Engineer: A tryptophan sits on one helix of this site, among acidic and hydrophobic neighbors. The target is a DUF6673 domain-containing protein from Lachnospiraceae, possibly just one domain.

Target: MFEWNKEKFDFNFLNADIMKRFDAAEKTMWDGLSGYEKEHAPDGNLTADGVIAECSIIDTFFDDLFGEGTAGKMFTQEHDLGERVKAVKKLYRLREEQLKGHARAVDDITRLAQGK

Starting nanobody: QVQLVESGGGSVQAGGSLRLSCAASGSTFSIRIMGWFRQAPGKEREGVAALMRFFEIEYYADSVKGRFTVSLDNAKNTVYLQMNSLKPEDTALYYCAATTDYTRNPLNLSRYDYWGQGTQVTVSA

The predicted pose of the binder on its target:
């Protein structure tokens, strides 16, 4: 379960359909971020137009992952990059926690199977 | 097209601290993750820490978690590894690496395209 600003979204990264959606949305988001930088900010300088573009790319990421209109429910500030970056970081931490939880469960089953 | 230069290695007594730096130059806009790897004598190279460039999401090997901190100065395209509470087991040649790919396991060395030449860290008992 992913939660942001009292909104809750079903997120189980060990579900194959969710994993596929995440991987596709992540690729689209990174391709968008890199493509904008390459065409419009090759020196890496952040501008107001860059903030707007990056916010739009992140909004699309969440809409691709959780459904159309998701970013509109999540974010309270229209072009606030900091709010969006924090949300992405929280989601990546949840994914990592789920992957580590799976690894621990497999280890526990292995010990039980060995008569421990 | 991406060059990585490590610095900050050296010798320290157990319990001490060191800070490694890795400056990236060239076509850096395509870098998605920067990572630190290490190789002790007679052992395979292993992932230590990594940082996703844009979002600054941090990843750590279990053996260094709580002791090492990775950080980024995006303006300088420089990633740092702060190593605290160093142990003799941390003695190794430390490599900086970069990849243009997002991966579920950023400590997997096979996902990295660009490598520095390494900086030696030696921790005395």
């Amino acid at each position: 379960m992913f939660e942001w600003n009292k909104e809750k979204f079903d997120f189980n990264f060990l579900n194959a359909d969710i994993m596929k959606r995440f991987d596709a949305a992540e690729k689209t988001m990174w391709d968008g971020l890199s493509g904008y930088e390459k065409e419009h900010a090759p020196d890496g300088n952040l501008t107001a137009d860059g903030v707007i573009a990056e916010c739009s790319i992140i909004d699309t990421f969440f809409d691709d992952l959780f459904g159309e209109g998701t970013a509109g429910k999540m974010f309270t500030q229209e072009h606030d990059l900091g709010e969006r970056v924090k949300a992405v970081k929280k989601l990546y931490r949840l994914r990592e926690e789920q992957l580590k939880g799976h690894a621990r469960a497999v280890d526990d089953i292995t010990r039980l199977a060995q008569g421990k | 097209q991406v060059q990585l230069v490590e610095s900050g290695g050296g010798s320290v007594q157990a319990g001490g601290s060191l800070r490694l730096s890795c400056a990236a130059s060239g076509s850096t806009f395509s870098i998605r993750i920067m990572g630190w790897f290490r190789q002790a004598p007679g052992k395979e190279r292993e992932g230590v820490a990594a940082l996703m460039r844009f979002f600054e999401i941090e990843y750590y090997a279990d053996s260094v978690k709580g002791r090492f901190t990775v950080s980024l100065d995006n303006a300088k395209n420089t990633v740092y590894l702060q190593m605290n509470s160093l142990k003799p087991e941390d003695t190794a040649l430390y490599y900086c690496a970069a990849t243009t790919d997002y991966t579920r396991n950023p400590l997997n060395l096979s996902r990295y395209d660009y490598w520095g030449q390494g900086t030696q860290v030696t921790v005395s008992a």

Analyst: That is target W30, numbering sequentially along each chain. Every structure and binding effect here is computed rather than measured. Each trial mutates the reference, the best binder so far.

Engineer: Should I expect F54->D in CDR2 with Y102->W in CDR3 to boost binding?

Analyst: No, a decline is predicted. Binder F54 packs on target W30 and L33, and Y102 on target E26 and W30, but the variant has no reliable pose. An acid may be unwelcome on this acidic surface, though either mutation could be responsible.

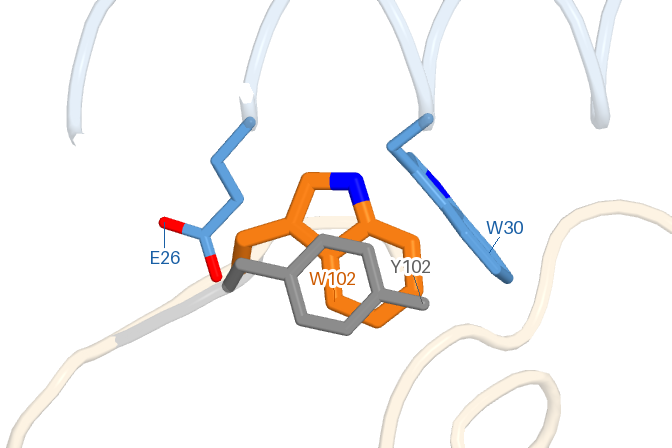
Y102->W laid onto the earlier pose near target E26 and W30, with the old side chain gray, the new orange and target residues blue. Dashes in these pictures mark polar contacts in a single prediction; a bond that most other predictions lack is treated as absent in the text.

Engineer: Does binding get worse or better with F29->Y in CDR1 and Y59->N in CDR2?

Analyst: Neither, by prediction. Tyrosine keeps phenylalanine's ring and its packing on target E37 and K38, while binder position 59 only grazes the target either way.

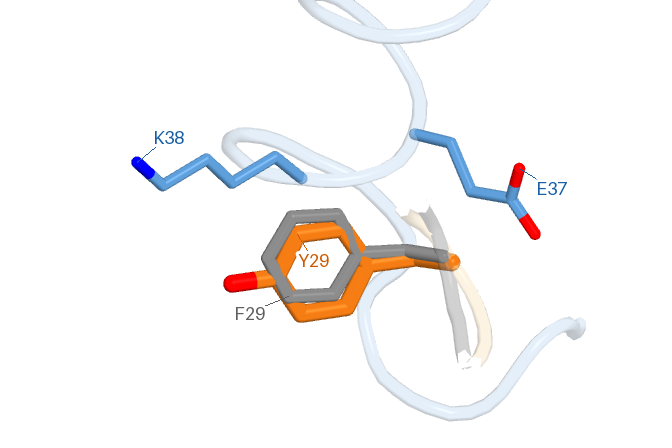
F29->Y with target E37 and K38.

Engineer: True or false: Y59->K would favor binding.

Analyst: False; it is predicted to disfavor it. The pose changes, and lysine brushes target E26 and Y92 where tyrosine brushes Y92 and E96. Such faint contacts don't explain the decline.

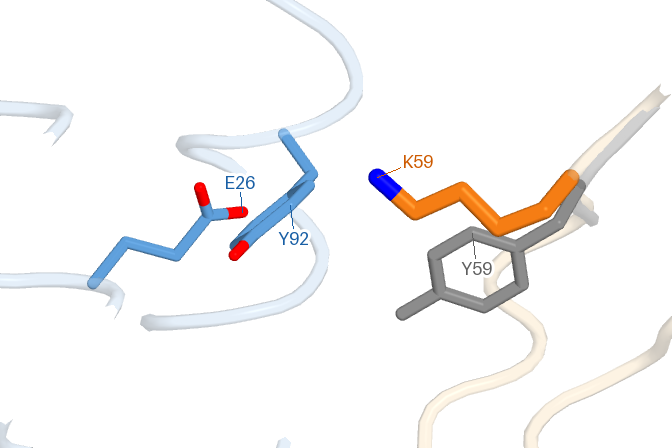
Y59->K near target E26 and Y92, with the old binder laid onto the new pose.

Engineer: Should I expect a boost from F29->D with R53->Y in CDR2?

Analyst: No, expect a decline. Binder position 29 stops packing on target E37 and K38, and position 53 loses its salt bridge to E37. Adding an acid and removing a base both plausibly suit that glutamate poorly.

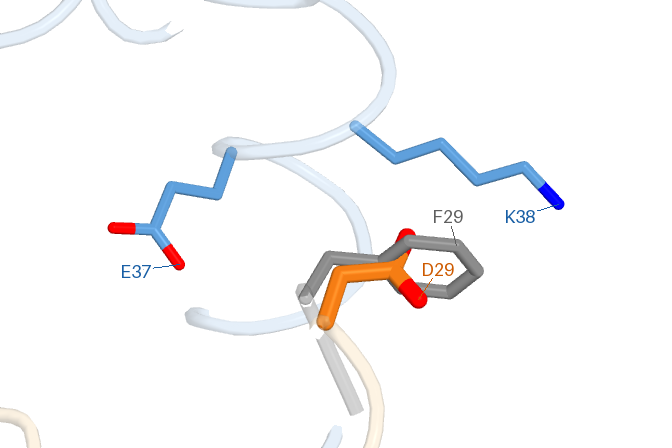
F29->D with target E37 and K38.

Engineer: Is binding worse or better with F55->W in CDR2?

Analyst: Much worse, in the prediction. Binder F55 nestles among target M29, L33, I58, V85 and V88, whereas tryptophan yields no trustworthy pose. The larger ring probably overfills this hydrophobic pocket.

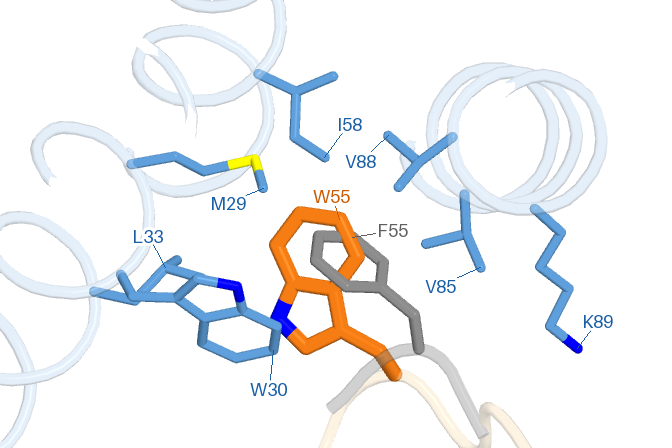
F55->W with target M29, W30, L33, I58, V85, V88 and K89.

Engineer: True or false: S30->T in CDR1 would favor binding.

Analyst: True, as modelled, and it joins the reference. Neither serine nor threonine touches the target steadily. Binder Y102 gains packing on target K27, so the effect may be indirect.

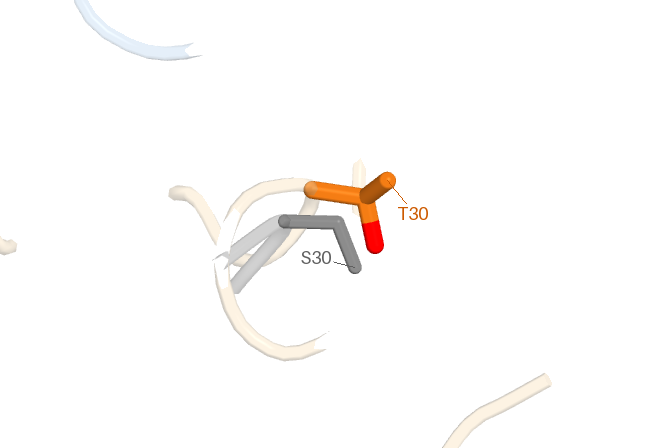
S30->T, with no target residue close enough to draw.

Engineer: Should I now expect F29->Y with F55->W to help?

Analyst: No, expect a steep decline. With no dependable pose, neither binder F29's contacts with target S34, E37 and K38 nor F55's pocket packing can be traced. F55->W is the likely cause, having done similar damage alone.

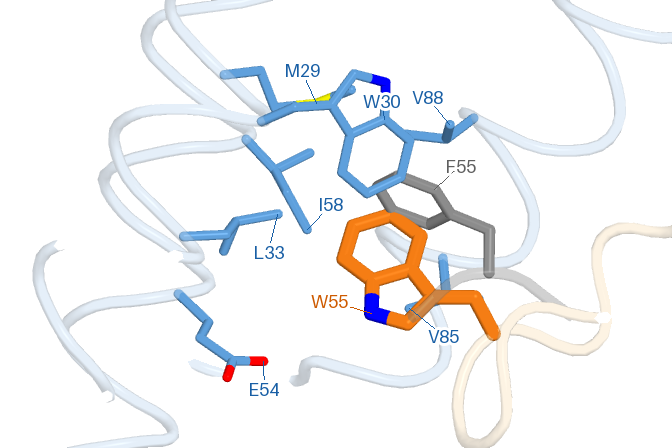
F55->W with target M29, W30, L33, E54, I58, V85 and V88.

Engineer: Does binding get worse or better with F55->M and Y102->R?

Analyst: Far worse is the prediction, again without a reliable pose. The binder gives up its pocket ring and the ring lying on target E26, K27 and W30. Flexible chains may replace those flat surfaces poorly, but the two effects can't be separated.

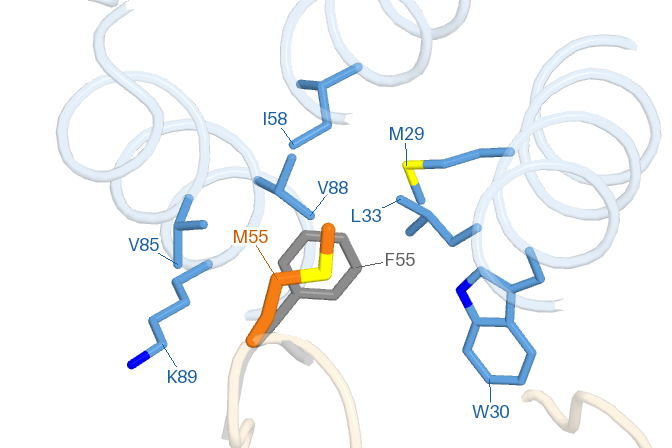
F55->M with target M29, W30, L33, I58, V85, V88 and K89.

Engineer: True or false: R32->K in CDR1 with R111->V in CDR3 would favor binding.

Analyst: True, by prediction, and both carry forward. Binder R32 contacts target W30 and D31; in a shifted pose, K32 instead bridges to target E37, which binder R53 releases. Binder F29 moves onto the target's P42, D43 and G44 loop. Position 111 has no steady contact before or after, but neither mutation is isolated.

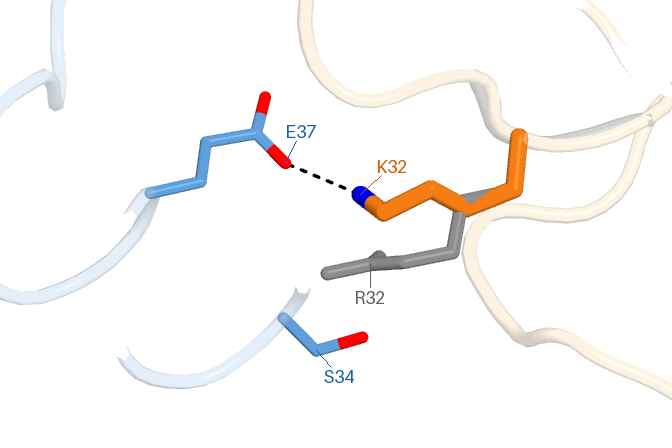
R32->K near target S34 and E37, with the old binder laid onto the new pose.

Engineer: Should I expect a boost from F29->Y with M52->I in CDR2?

Analyst: No, a large decline is predicted. Binder Y29 adds a hydrogen bond to target P42's backbone, and I52 packs on target W30, which methionine only skims. However, binder Y102 loses target L33 and R104 loses target D23, perhaps outweighing those gains.

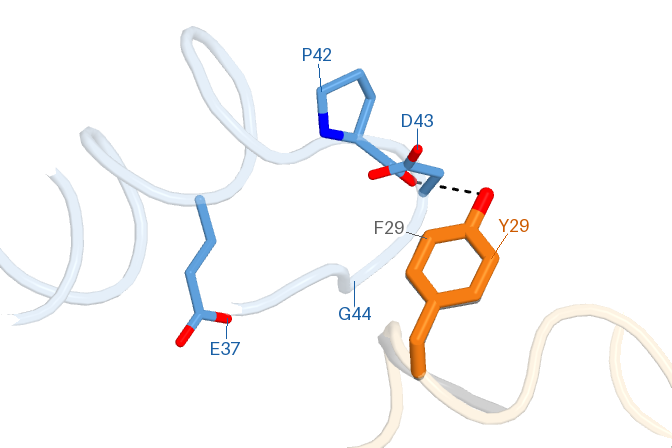
F29->Y with target E37, P42, D43 and G44.

Engineer: Worse or better with F29->Y alone?

Analyst: Most likely neither. The ring stays on the target loop, adding E37 packing and the hydrogen bond to P42 for no predicted gain. That implicates M52->I in the previous decline, at least in that combination.

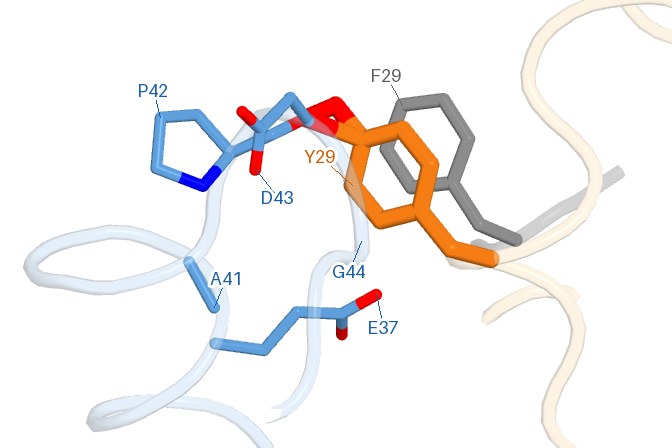
F29->Y with target E37, A41, P42, D43 and G44.

Engineer: True or false: F29->Y with F54->K would favor binding.

Analyst: True, as computed, and both enter the reference. Binder Y29 stays on target P42 and D43. Binder F54 packs on target L33, E54, L81 and V85; lysine keeps V85 and bridges to target E37 and E54. Since F29->Y alone is neutral, lysine probably earns the gain, its hydrocarbon stem packing while its charge meets two acids.

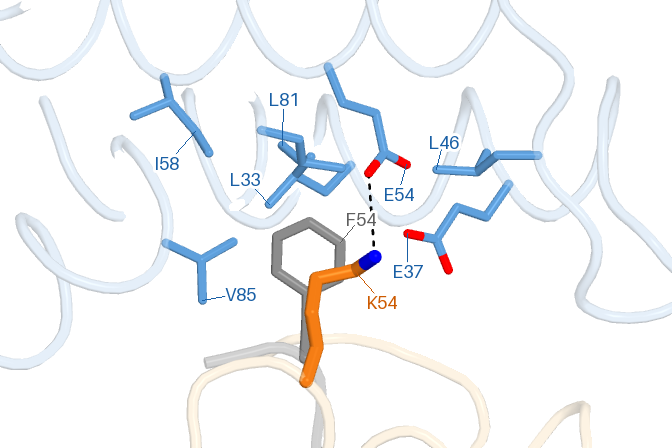
F54->K with target L33, E37, L46, E54, I58, L81 and V85.

Engineer: Should I expect M52->I with D101->E in CDR3 to boost binding?

Analyst: Yes, a boost is predicted, and both are kept. Binder I52 packs on target W30, as methionine does in the reference. The longer E101 keeps aspartate's salt bridge to target K38 and also packs against it. The credit can't be divided, but isoleucine's effect seems to depend on context.

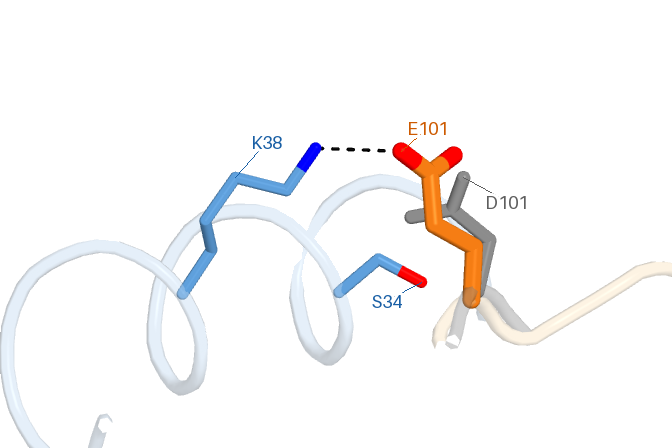
D101->E with target S34 and K38.

Engineer: Does binding get worse or better with Y59->F and Y102->W?

Analyst: Much worse, most likely. Binder Y102 packs on target W30, L33, S34 and E37, hydrogen-bonding to the last two. Tryptophan keeps only W30 and S34, and binder E101 loses its salt bridge. Position 59 sheds only faint contacts, so I suspect the bulkier ring at 102, without proof.

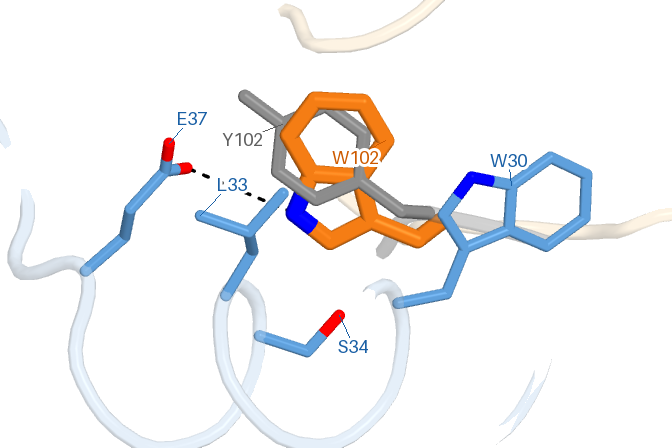
Y102->W with target W30, L33, S34 and E37.

Engineer: True or false: E56->S in CDR2 with Y102->R would favor binding.

Analyst: False; a large loss is predicted. Serine gives up binder E56's salt bridge to target K89. In a shifted pose, arginine bridges to target E26 but abandons L33, S34 and E37, and binder K32 also loses E37. One new charge pair apparently can't repay all that.

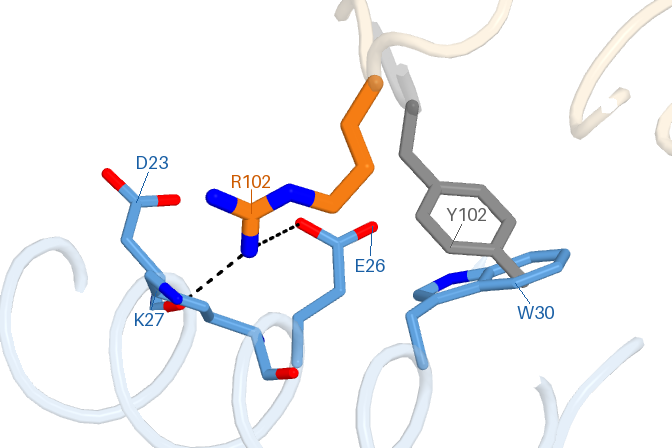
Y102->R near target D23, E26, K27 and W30, with the old binder laid onto the new pose.

Engineer: Should I expect a boost from K54->R with E101->D?

Analyst: No, expect essentially no change, so the reference stands. Arginine keeps the bridges to target E37 and E54 and the V85 packing. Aspartate still bridges to target K38, without packing on it. Charge may matter more here than length.

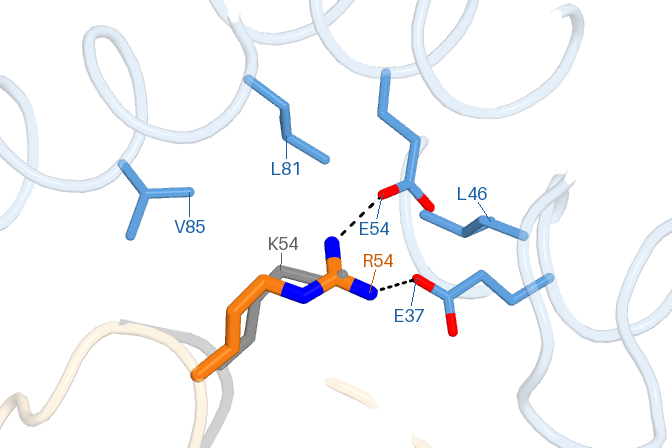
K54->R with target E37, L46, E54, L81 and V85.

Engineer: Worse or better with I57->T and Y59->L, both in CDR2?

Analyst: Far worse, by prediction, with no credible pose. Binder I57 packs on target W30, K89 and Y92, which smaller, polar threonine may cover poorly. Y59 only brushes target Y92 and R95, but leucine could share the blame.

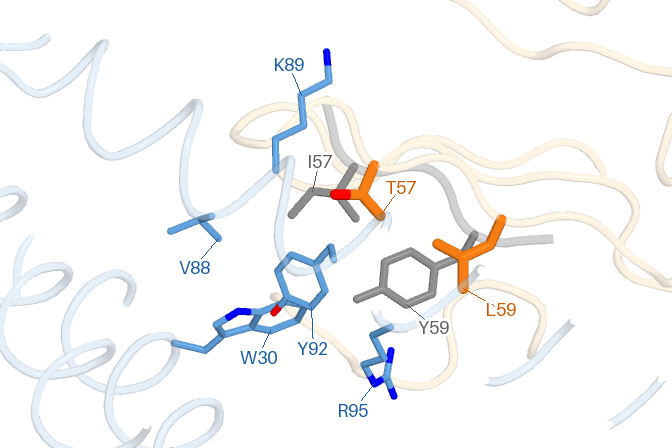
I57->T and Y59->L with target W30, V88, K89, Y92 and R95.

Engineer: Which design is best overall?

Analyst: The one carrying F29->Y, S30->T, R32->K, M52->I, F54->K, D101->E and R111->V. It is predicted to bind far better than the start, with a confidently modelled interface.

Final nanobody: QVQLVESGGGSVQAGGSLRLSCAASGSTYTIKIMGWFRQAPGKEREGVAALIRKFEIEYYADSVKGRFTVSLDNAKNTVYLQMNSLKPEDTALYYCAATTEYTRNPLNLSVYDYWGQGTQVTVSA

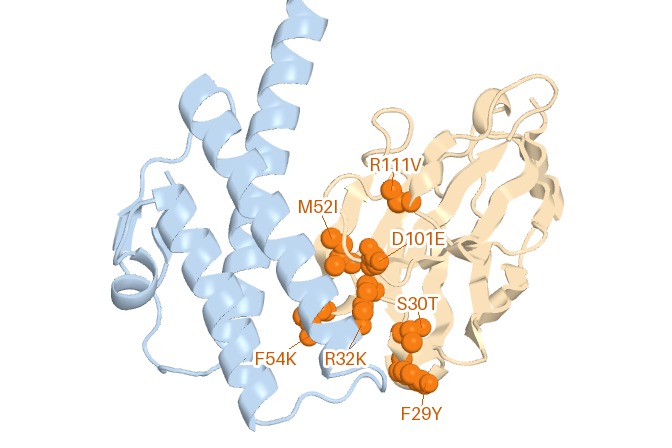
The final complex, target pale blue and binder pale orange, with side chains that differ from the start as orange spheres.

Engineer: What does this target want from a binder?

Analyst: The predictions favor a hydrophobic center: binder F55 in the pocket lined by target L33, I58, V85 and V88, with I52, I57 and Y102 around target W30. They favor complementary charges around it: binder K32 toward target E37, lysine or arginine at 54 toward target E37 and E54, and acids at 56 and 101 toward target K89 and K38 respectively. Phenylalanine or tyrosine at binder position 29 suits the target's P42 loop.

They disfavor tryptophan at binder position 55 and lysine at 59. With less certainty, since these come in pairs, they also disfavor acids at 29 or 54 and replacing F55 with methionine, E56 with serine, I57 with threonine, or Y102 with tryptophan or arginine.